The target is a PAS domain-containing protein from Actinomycetota, possibly just one domain of it.

Target sequence: MAQNGQQPLPLIMMRELADNVATPLFLVDREGVLVYYNEAAEVLLGLRFVDAGSLTADQWSERWAAEDVEGNPLPNDQRPIAVAMRERRPTHRPMNLLNGDGSKRTIEVTAFPLLARADEVVGAVAIFWEHAGAG

Starting binder sequence: MSVERFEKIREILEERYDEFLEKSDNPGAKNLFNVIMLYFNMVEKAFEELEEEEEEDEDDELDEEDEEELEDIIENTLDRMEQALDFLEESR

Predicted structure:
Amino acid sequence: MAQNGQQPLPLIMMRELADNVATPLFLVDREGVLVYYNEAAEVLLGLRFVDAGSLTADQWSERWAAEDVEGNPLPNDQRPIAVAMRERRPTHRPMNLLNGDGSKRTIEVTAFPLLARADEVVGAVAIFWEHAGAG
Amino acid sequence: MSVERFEKIREILEERYDEFLEKSDNPGAKNLFNVIMLYFNMVEKAFEELEEEEEEDEDDELDEEDEEELEDIIENTLDRMEQALDFLEESR
Repeated sequence: MAQNGQQPLPLIMMRELADNVATPLFLVDREGVLVYYNEAAEVLLGLRFVDAGSLTADQWSERWAAEDVEGNPLPNDQRPIAVAMRERRPTHRPMNLLNGDGSKRTIEVTAFPLLARADEVVGAVAIFWEHAGAG
Repeated sequence: MSVERFEKIREILEERYDEFLEKSDNPGAKNLFNVIMLYFNMVEKAFEELEEEEEEDEDDELDEEDEEELEDIIENTLDRMEQALDFLEESR
């Protein structure tokens, strides 16, 4: 193959599961590059995955800005995905997501690492949802 | 055995489903339970992959390495699920 055609197995498995999950789900590789997000996530993110494509961590962080619940910008290294990969365990926090339509939504986010052999982190997943009554 | 750990976790998830997903109003607990469910589904898929390998000729060294990778994924993911379950119980 002209390129590395094989992603780590946990990423492949989670990508296959993502469309069977009703909860918005956002998947990145070990470098934080966007691999996939499901249709439920497309609703909150305001962009279909096929139109977004692969984005670096800096690119998707700029496209979907995050704030803490007090309205302060959330540093990239404090975003749940970054924390989960660094600390190698699930992490949870509320945050504000800034949508492309000008609205701000408070969401609950849990991120968790995907592990391969020797406890190696090969990627991470964020699942998130909006509080009832926001829609 | 990995299978025994997996089945024990299945029983816990089925028993506690209503408590954490339907009756709880704690978003953190709901989310962590959903994470454990996602990990569980990954392990289930890994076991399914291992069953497919058993149905083929197994004298290929590459097949042996693929089985070891799947087994490592199962073990590491079960470890994280058990840790997450312990945390969920402690945070009640």

Every structure and outcome here was predicted by computation, and no binding was measured.

## Candidate 1: L32Y

With L32Y, in the binder's second helix, predicted affinity was higher than for the starting design. Leucine had rested against the target's P90. Tyrosine kept that contact, reached the target's H92 and hydrogen-bonded to the backbone of P90. A ring with a polar tip seems to suit this spot, where a loop meets a strand. The edit was carried forward.

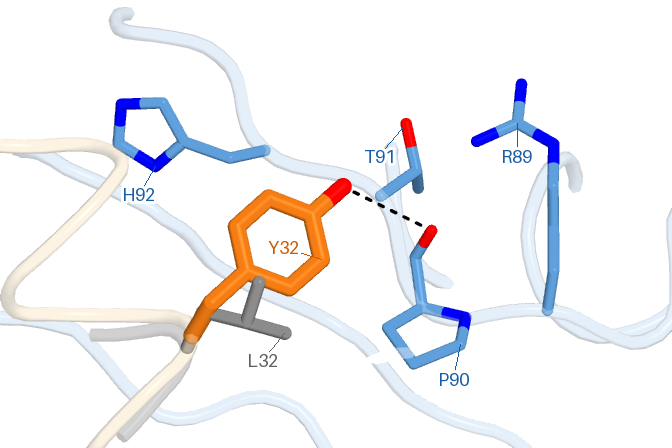
L32Y beside the target's R89, P90, T91 and H92, with the old side chain in gray, the new one in orange and target residues in blue. Throughout, dashed lines are the polar contacts of just the one model drawn; the text counts only contacts that most of the models share.

## Candidate 2: D72N + Q83L

Computed binding went up sharply with D72N + Q83L, both in the third helix. The new contacts explain little: N72 only brushed the target's R117, which aspartate had leaned on, and L83 grazed the target's R89 as glutamine had. Elsewhere, the binder's F87 settled against the target's R89 and P90, which may have helped. Neither edit can be credited alone, and both were kept.

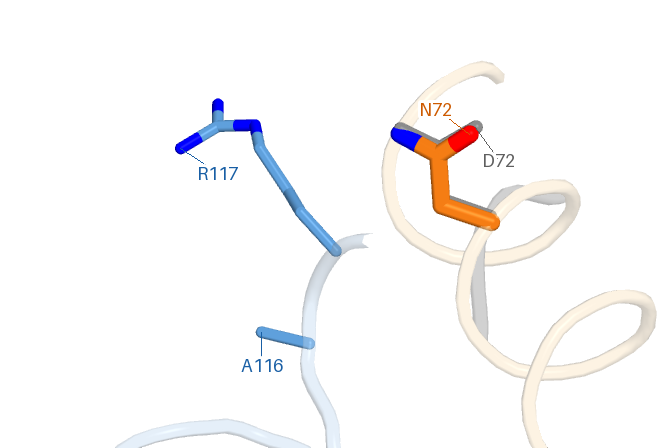
D72N near the target's A116 and R117.

## Candidate 3: A84I

A84I was predicted to bind more weakly than the best design so far. Isoleucine pressed on the target's P90, which alanine had hardly reached, but the binder's F87 lost its hold on the target's R89 and P90. The larger side chain may have crowded out a more useful neighbor, so alanine stayed.

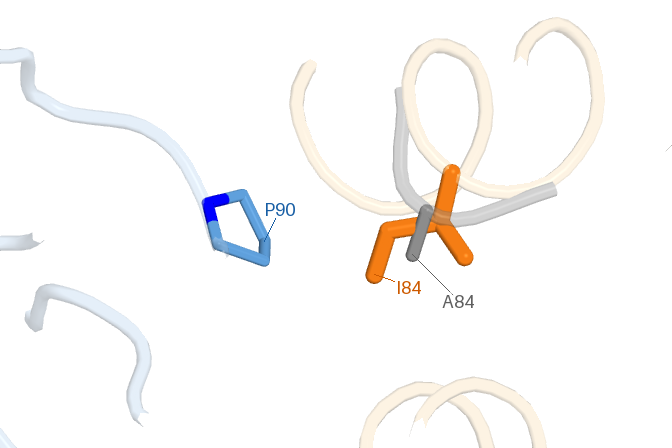
A84I next to the target's P90.

## Candidate 4: N72F + N76T + F87W

Predicted affinity was much lower with N72F + N76T + F87W. Locally, these third-helix edits looked reasonable: F72 lay against the target's R117, T76 met its L115 and hydrogen-bonded to its D119, and W87 kept phenylalanine's partners. In the second helix, however, the binder's P27 and N31 both lost interactions with the target's W129. Gains on one helix may have unsettled the other, and the edits were dropped.

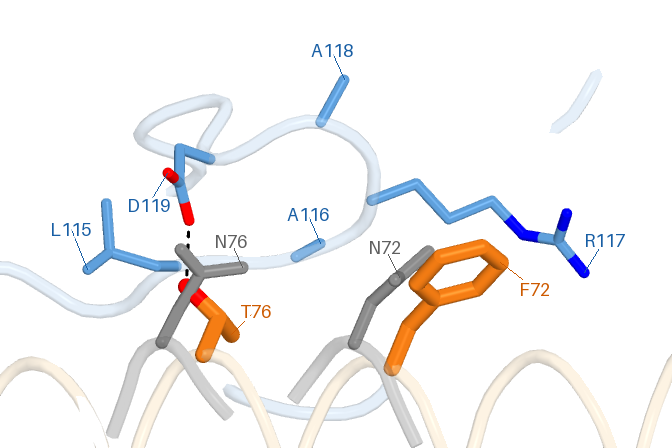
N76T and N72F along the target's L115, A116, R117, A118 and D119.

## Candidate 5: L38N + E49D + F87L

L38N + E49D + F87L was expected to be a far weaker binder and was set aside. N38 still touched the target's F112, but put a polar amide where leucine had suited a greasy surface. L87 fell mostly short of the target's R89 and P90, and D49 gave up an already faint contact. The first two changes are plausible causes, though neither was isolated.

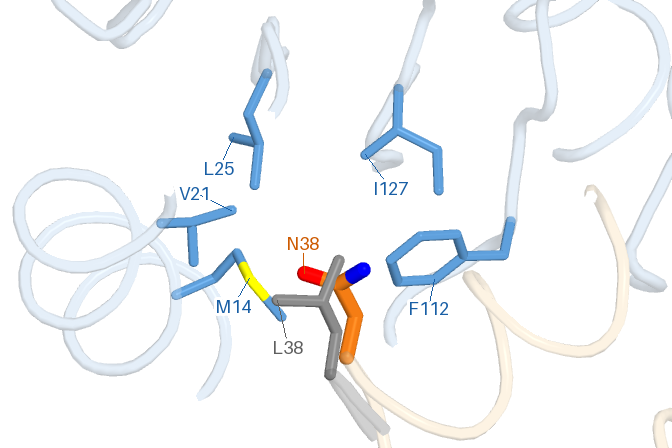
L38N among the target's M14, V21, L25, F112 and I127.

## Candidate 6: V35I

Computed binding went down with V35I. Isoleucine sat on the same target strand residues as valine, T110, F112 and I127, while the binder's Y32 lost contact with the target's T91. The extra carbon found no new partner and may have nudged the helix off the sheet. Valine was retained.

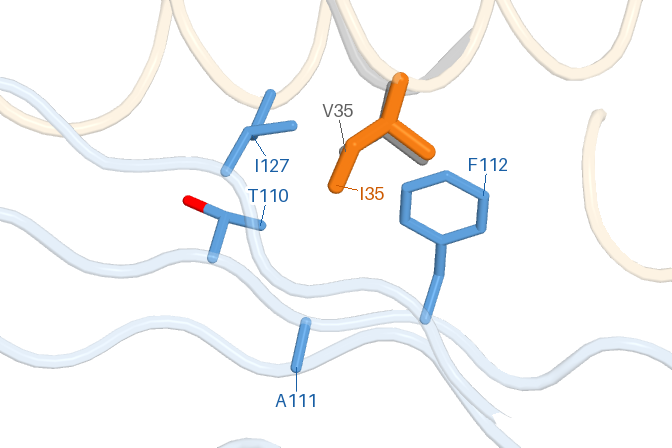
V35I facing the target's T110, A111, F112 and I127.

## Candidate 7: M42L

M42L left predicted affinity about the same. Methionine, in the second helix, had touched the target's P10, M13 and L114, whereas leucine touched M13, M14 and L17. One set of hydrophobic partners was apparently as good as the other, and the best design so far kept methionine.

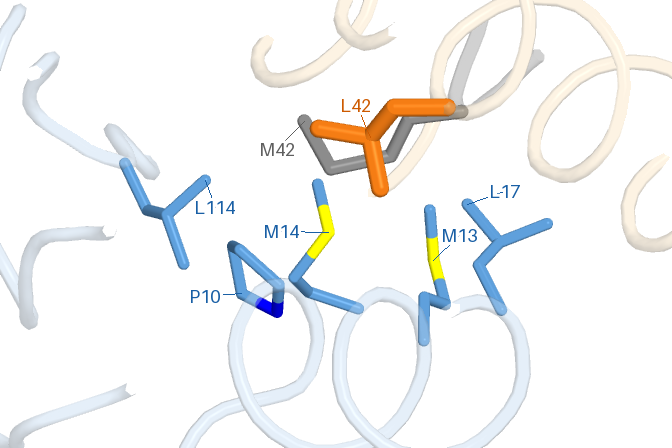
M42L amid the target's P10, M13, M14, L17 and L114.

## Candidate 8: L38N + N72S + L83A

The combination L38N + N72S + L83A was predicted to bind much more weakly and was discarded. It could not be placed reliably on the target, so its contacts are unknown. L38N had now appeared in two poor candidates, which suggests that the surface around the target's F112 prefers a nonpolar partner, although other edits came along both times.

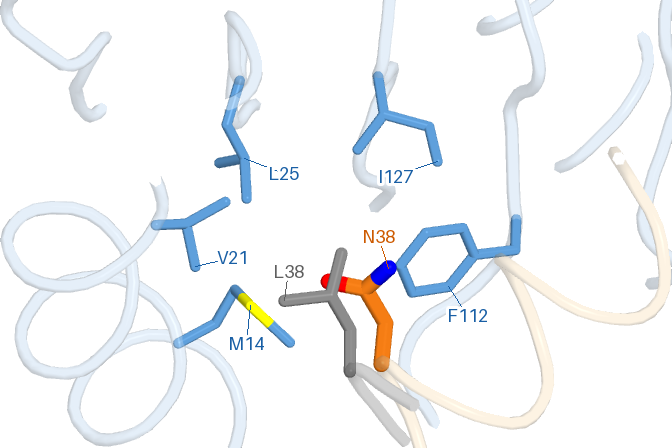
L38N with the target's M14, V21, L25, F112 and I127.

## Candidate 9: P27S + N72L

With P27S + N72L, computed binding fell steeply. Proline, early in the second helix, had touched the target's E108 and W129; serine kept only E108. The binder's N31 also lost its hydrogen bond to that tryptophan. L72 gained contact with the target's R117, but, as in candidate 4, this coincided with a looser grip on W129. Neither edit was kept.

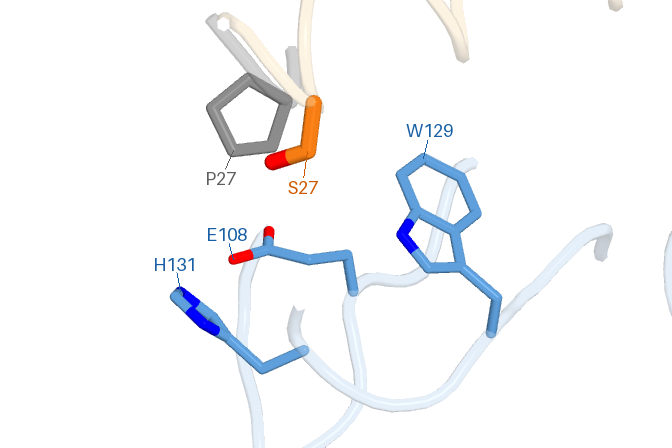
P27S near the target's E108, W129 and H131.

## Candidate 10: N31A + A46N + N76D

N31A + A46N + N76D gave much lower predicted affinity and was not adopted. No trustworthy complex emerged, leaving only the old contacts as clues. N31 had hydrogen-bonded to the target's T110 and W129, which alanine's side chain cannot do, while the binder's A46 and N76 had made only glancing contact. Losing the amide at 31 is a reasonable, unproven explanation.

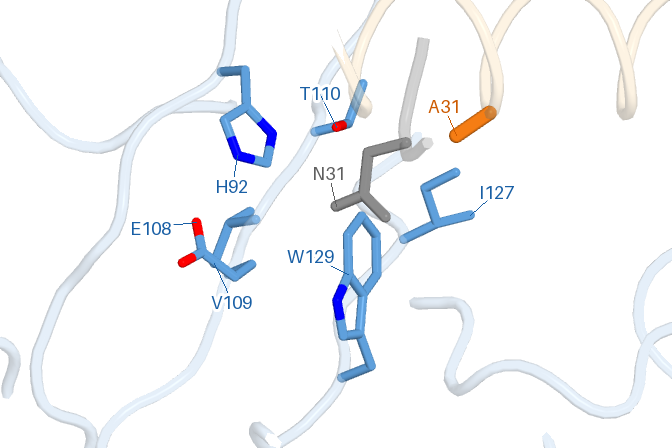
N31A opposite the target's H92, E108, T110, I127 and W129.

## Candidate 11: G28K + N31Q + R80M

G28K + N31Q + R80M was predicted to bind more tightly and became the best design so far. K28 lay along the target's H92, which glycine had scarcely touched. The longer amide of Q31 kept a hydrogen bond to the target's T110 and, in place of the one to W129, reached the backbone of E108 and I127.

In the third helix, R80 had hydrogen-bonded to the backbone of the target's R88, but also brought two positive charges together. Methionine gave up the bond, removed the likely repulsion and stayed against the target's L115. Any of these edits could have contributed.

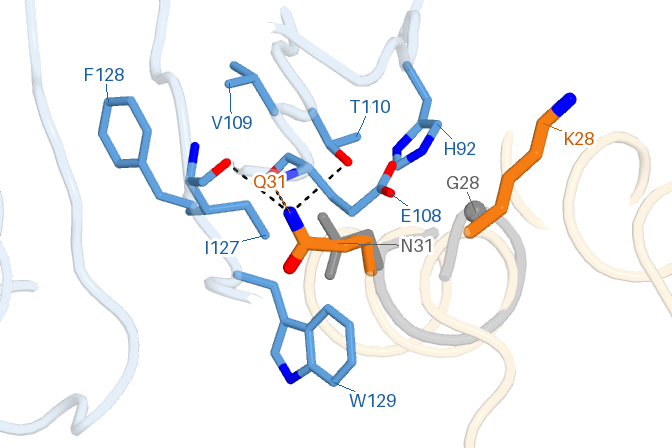
N31Q and G28K against the target's H92, E108, T110, I127 and W129.

## Candidate 12: K30F + L70I + L83G

Computed binding dropped with K30F + L70I + L83G, so none was carried forward. F30 found the target's W129, where lysine had made no lasting contact, and I70 met the target's L9 just as leucine had. G83, however, surrendered the packing that leucine had by now developed with the target's R89 and P90. That loss, or glycine's tendency to loosen a helix, may have outweighed the new aromatic contact.

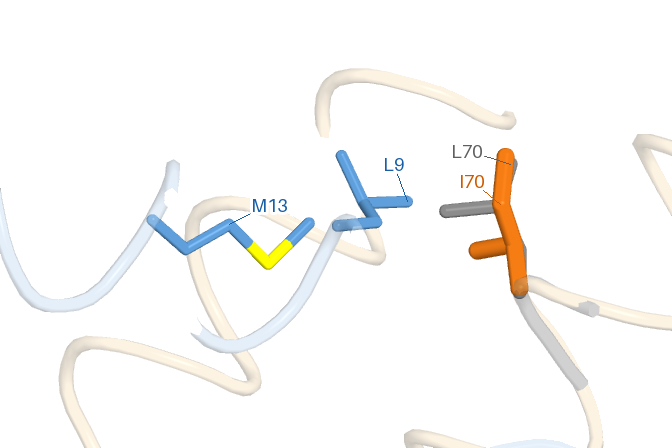
L70I beside the target's L9 and M13.

## Candidate 13: Q31F + Y39N + E69A

Q31F + Y39N + E69A was expected to be a much weaker binder and went no further. Its position on the target was too uncertain to interpret. Phenylalanine could not supply Q31's side-chain hydrogen bonds, and asparagine removed the Y39 ring that had rested on the target's F112 and bonded to the backbone of P113. Alanine also shortened a side chain that had touched the target's L9. The blame cannot be divided among them.

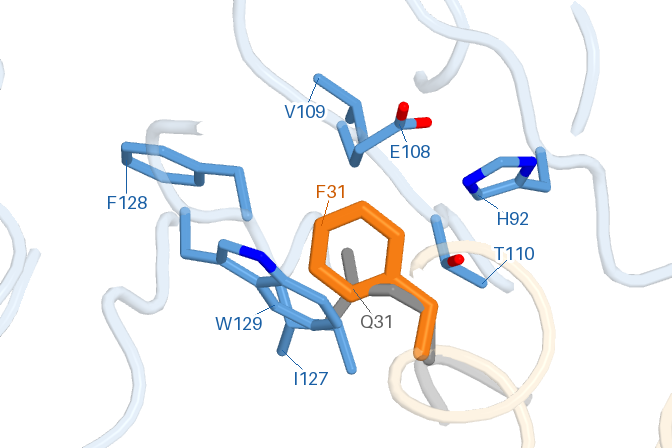
Q31F facing the target's H92, E108, T110, I127 and W129.

## Candidate 14: L21I + P27I + V35G

Predicted affinity was higher with L21I + P27I + V35G, and all three were kept. Position 21, in the first helix, stayed clear of the target, and I27 preserved proline's contacts with the target's E108 and W129. Glycine gave up most of valine's packing, while the binder's Y32 gained the target's F112 and M80 gained its P113.

Less bulk at 35 may have let the binder settle closer, which would fit the result for V35I. That remains an inference, and Q31 lost hydrogen bonds in the same candidate.

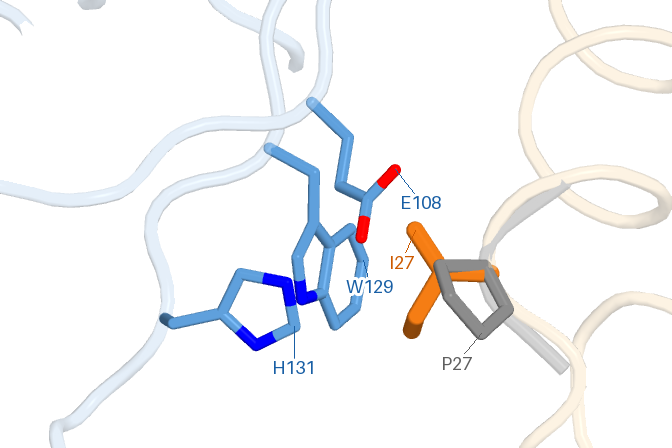
P27I next to the target's E108, W129 and H131.

## Candidate 15: K28L + G35A + L38K

K28L + G35A + L38K sent computed binding far down and was rejected. No dependable binding arrangement was found. L38 had nestled among the target's M14, V21 and L25, a hydrophobic patch where a charged lysine would probably be costly. Restoring bulk at 35, or replacing the lysine that touched the target's H92, could also have mattered.

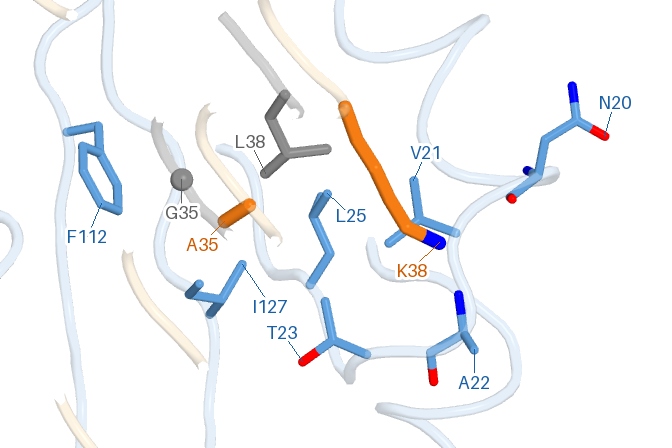
L38K and G35A, laid onto the earlier design's pose, near the target's V21, T23, L25, F112 and I127.

## Candidate 16: M42L

Tried on the updated design, M42L again left computed binding essentially unchanged. Leucine once more traded the target's P10 and L114 for M14 and L17 while keeping M13. This position appears to accept either hydrophobic shape, and methionine remained.

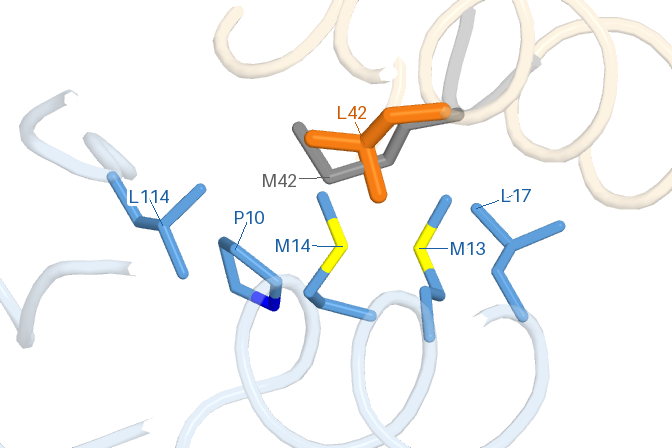
M42L with the target's P10, M13, M14, L17 and L114.

## Candidate 17: V43A + E67I + I73V

V43A + E67I + I73V was predicted to bind about as well as the best design so far, which stayed in place. Binder positions 43 and 67 had no lasting target contact before or after. In the third helix, the smaller V73 still reached the target's L9 and P10, so little changed at the interface.

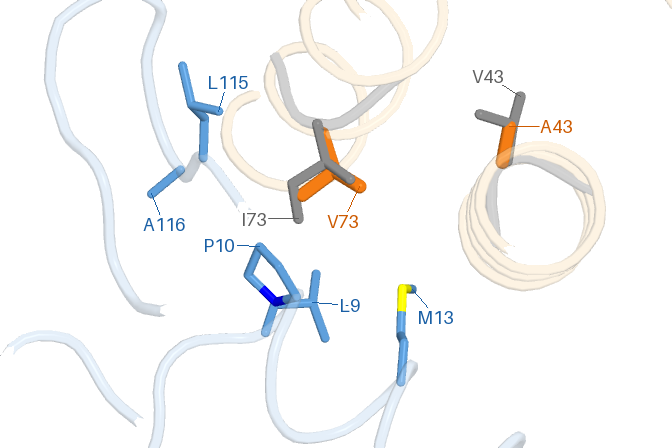
I73V and V43A near the target's L9, P10, M13, L115 and A116.

## Candidate 18: N34I + Y39F + I73V

Predicted affinity held roughly level with N34I + Y39F + I73V, and the edits were not kept. I34 added packing on the target's I127 and W129, and V73 preserved isoleucine's contacts. F39 lost the hydrogen bond to the target's P113 backbone, but stayed on F112 and picked up M14 and L114. New nonpolar contacts may have offset the lost bond.

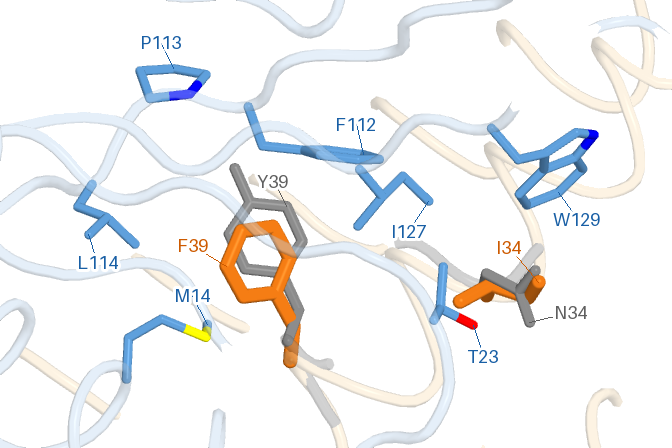
Y39F and N34I by the target's M14, F112, P113, L114, I127 and W129.

## What the target wants

The best design overall was candidate 14, predicted to bind far more tightly than the start, with a confidently modelled interface. It carried L21I + P27I + G28K + N31Q + L32Y + V35G + D72N + R80M + Q83L.

Final binder sequence: MSVERFEKIREILEERYDEFIEKSDNIKAKQYFNGIMLYFNMVEKAFEELEEEEEEDEDDELDEEDEEELENIIENTLDMMELALDFLEESR

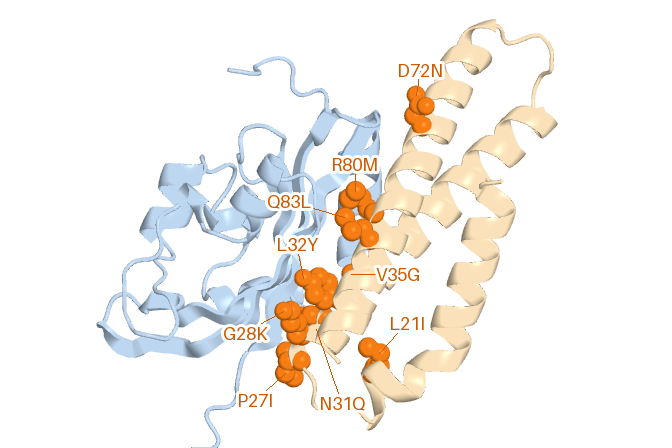
The whole final complex, with the target in pale blue, the binder in pale orange and side chains that differ from the start as orange spheres.

Along the binder's second helix, the predictions favored a nonpolar residue at 27 against the target's W129, an amide at 31 over its T110 and I127, and tyrosine at 32 beside its P90 and H92. Tyrosine has the clearest support, since it helped as a lone edit. They also favored hydrophobic side chains on the target's greasy surface: leucine at 38, an aromatic ring at 39, and methionine or leucine at 42. Nearby, the binder's K45 formed a salt bridge with the target's E16.

On the third helix, the favored design placed L70 and I73 against the target's L9, uncharged M80 on its L115, and L83 and F87 on its R89 and P90.

The predictions argued against extra bulk at binder positions 35 and 84. Less directly, because other edits came along, they disfavored polar or charged residues at 38, losing the amide at 31, large hydrophobic residues at 72, and shrinking 83 or 87. A new contact was often not enough when established ones were lost elsewhere.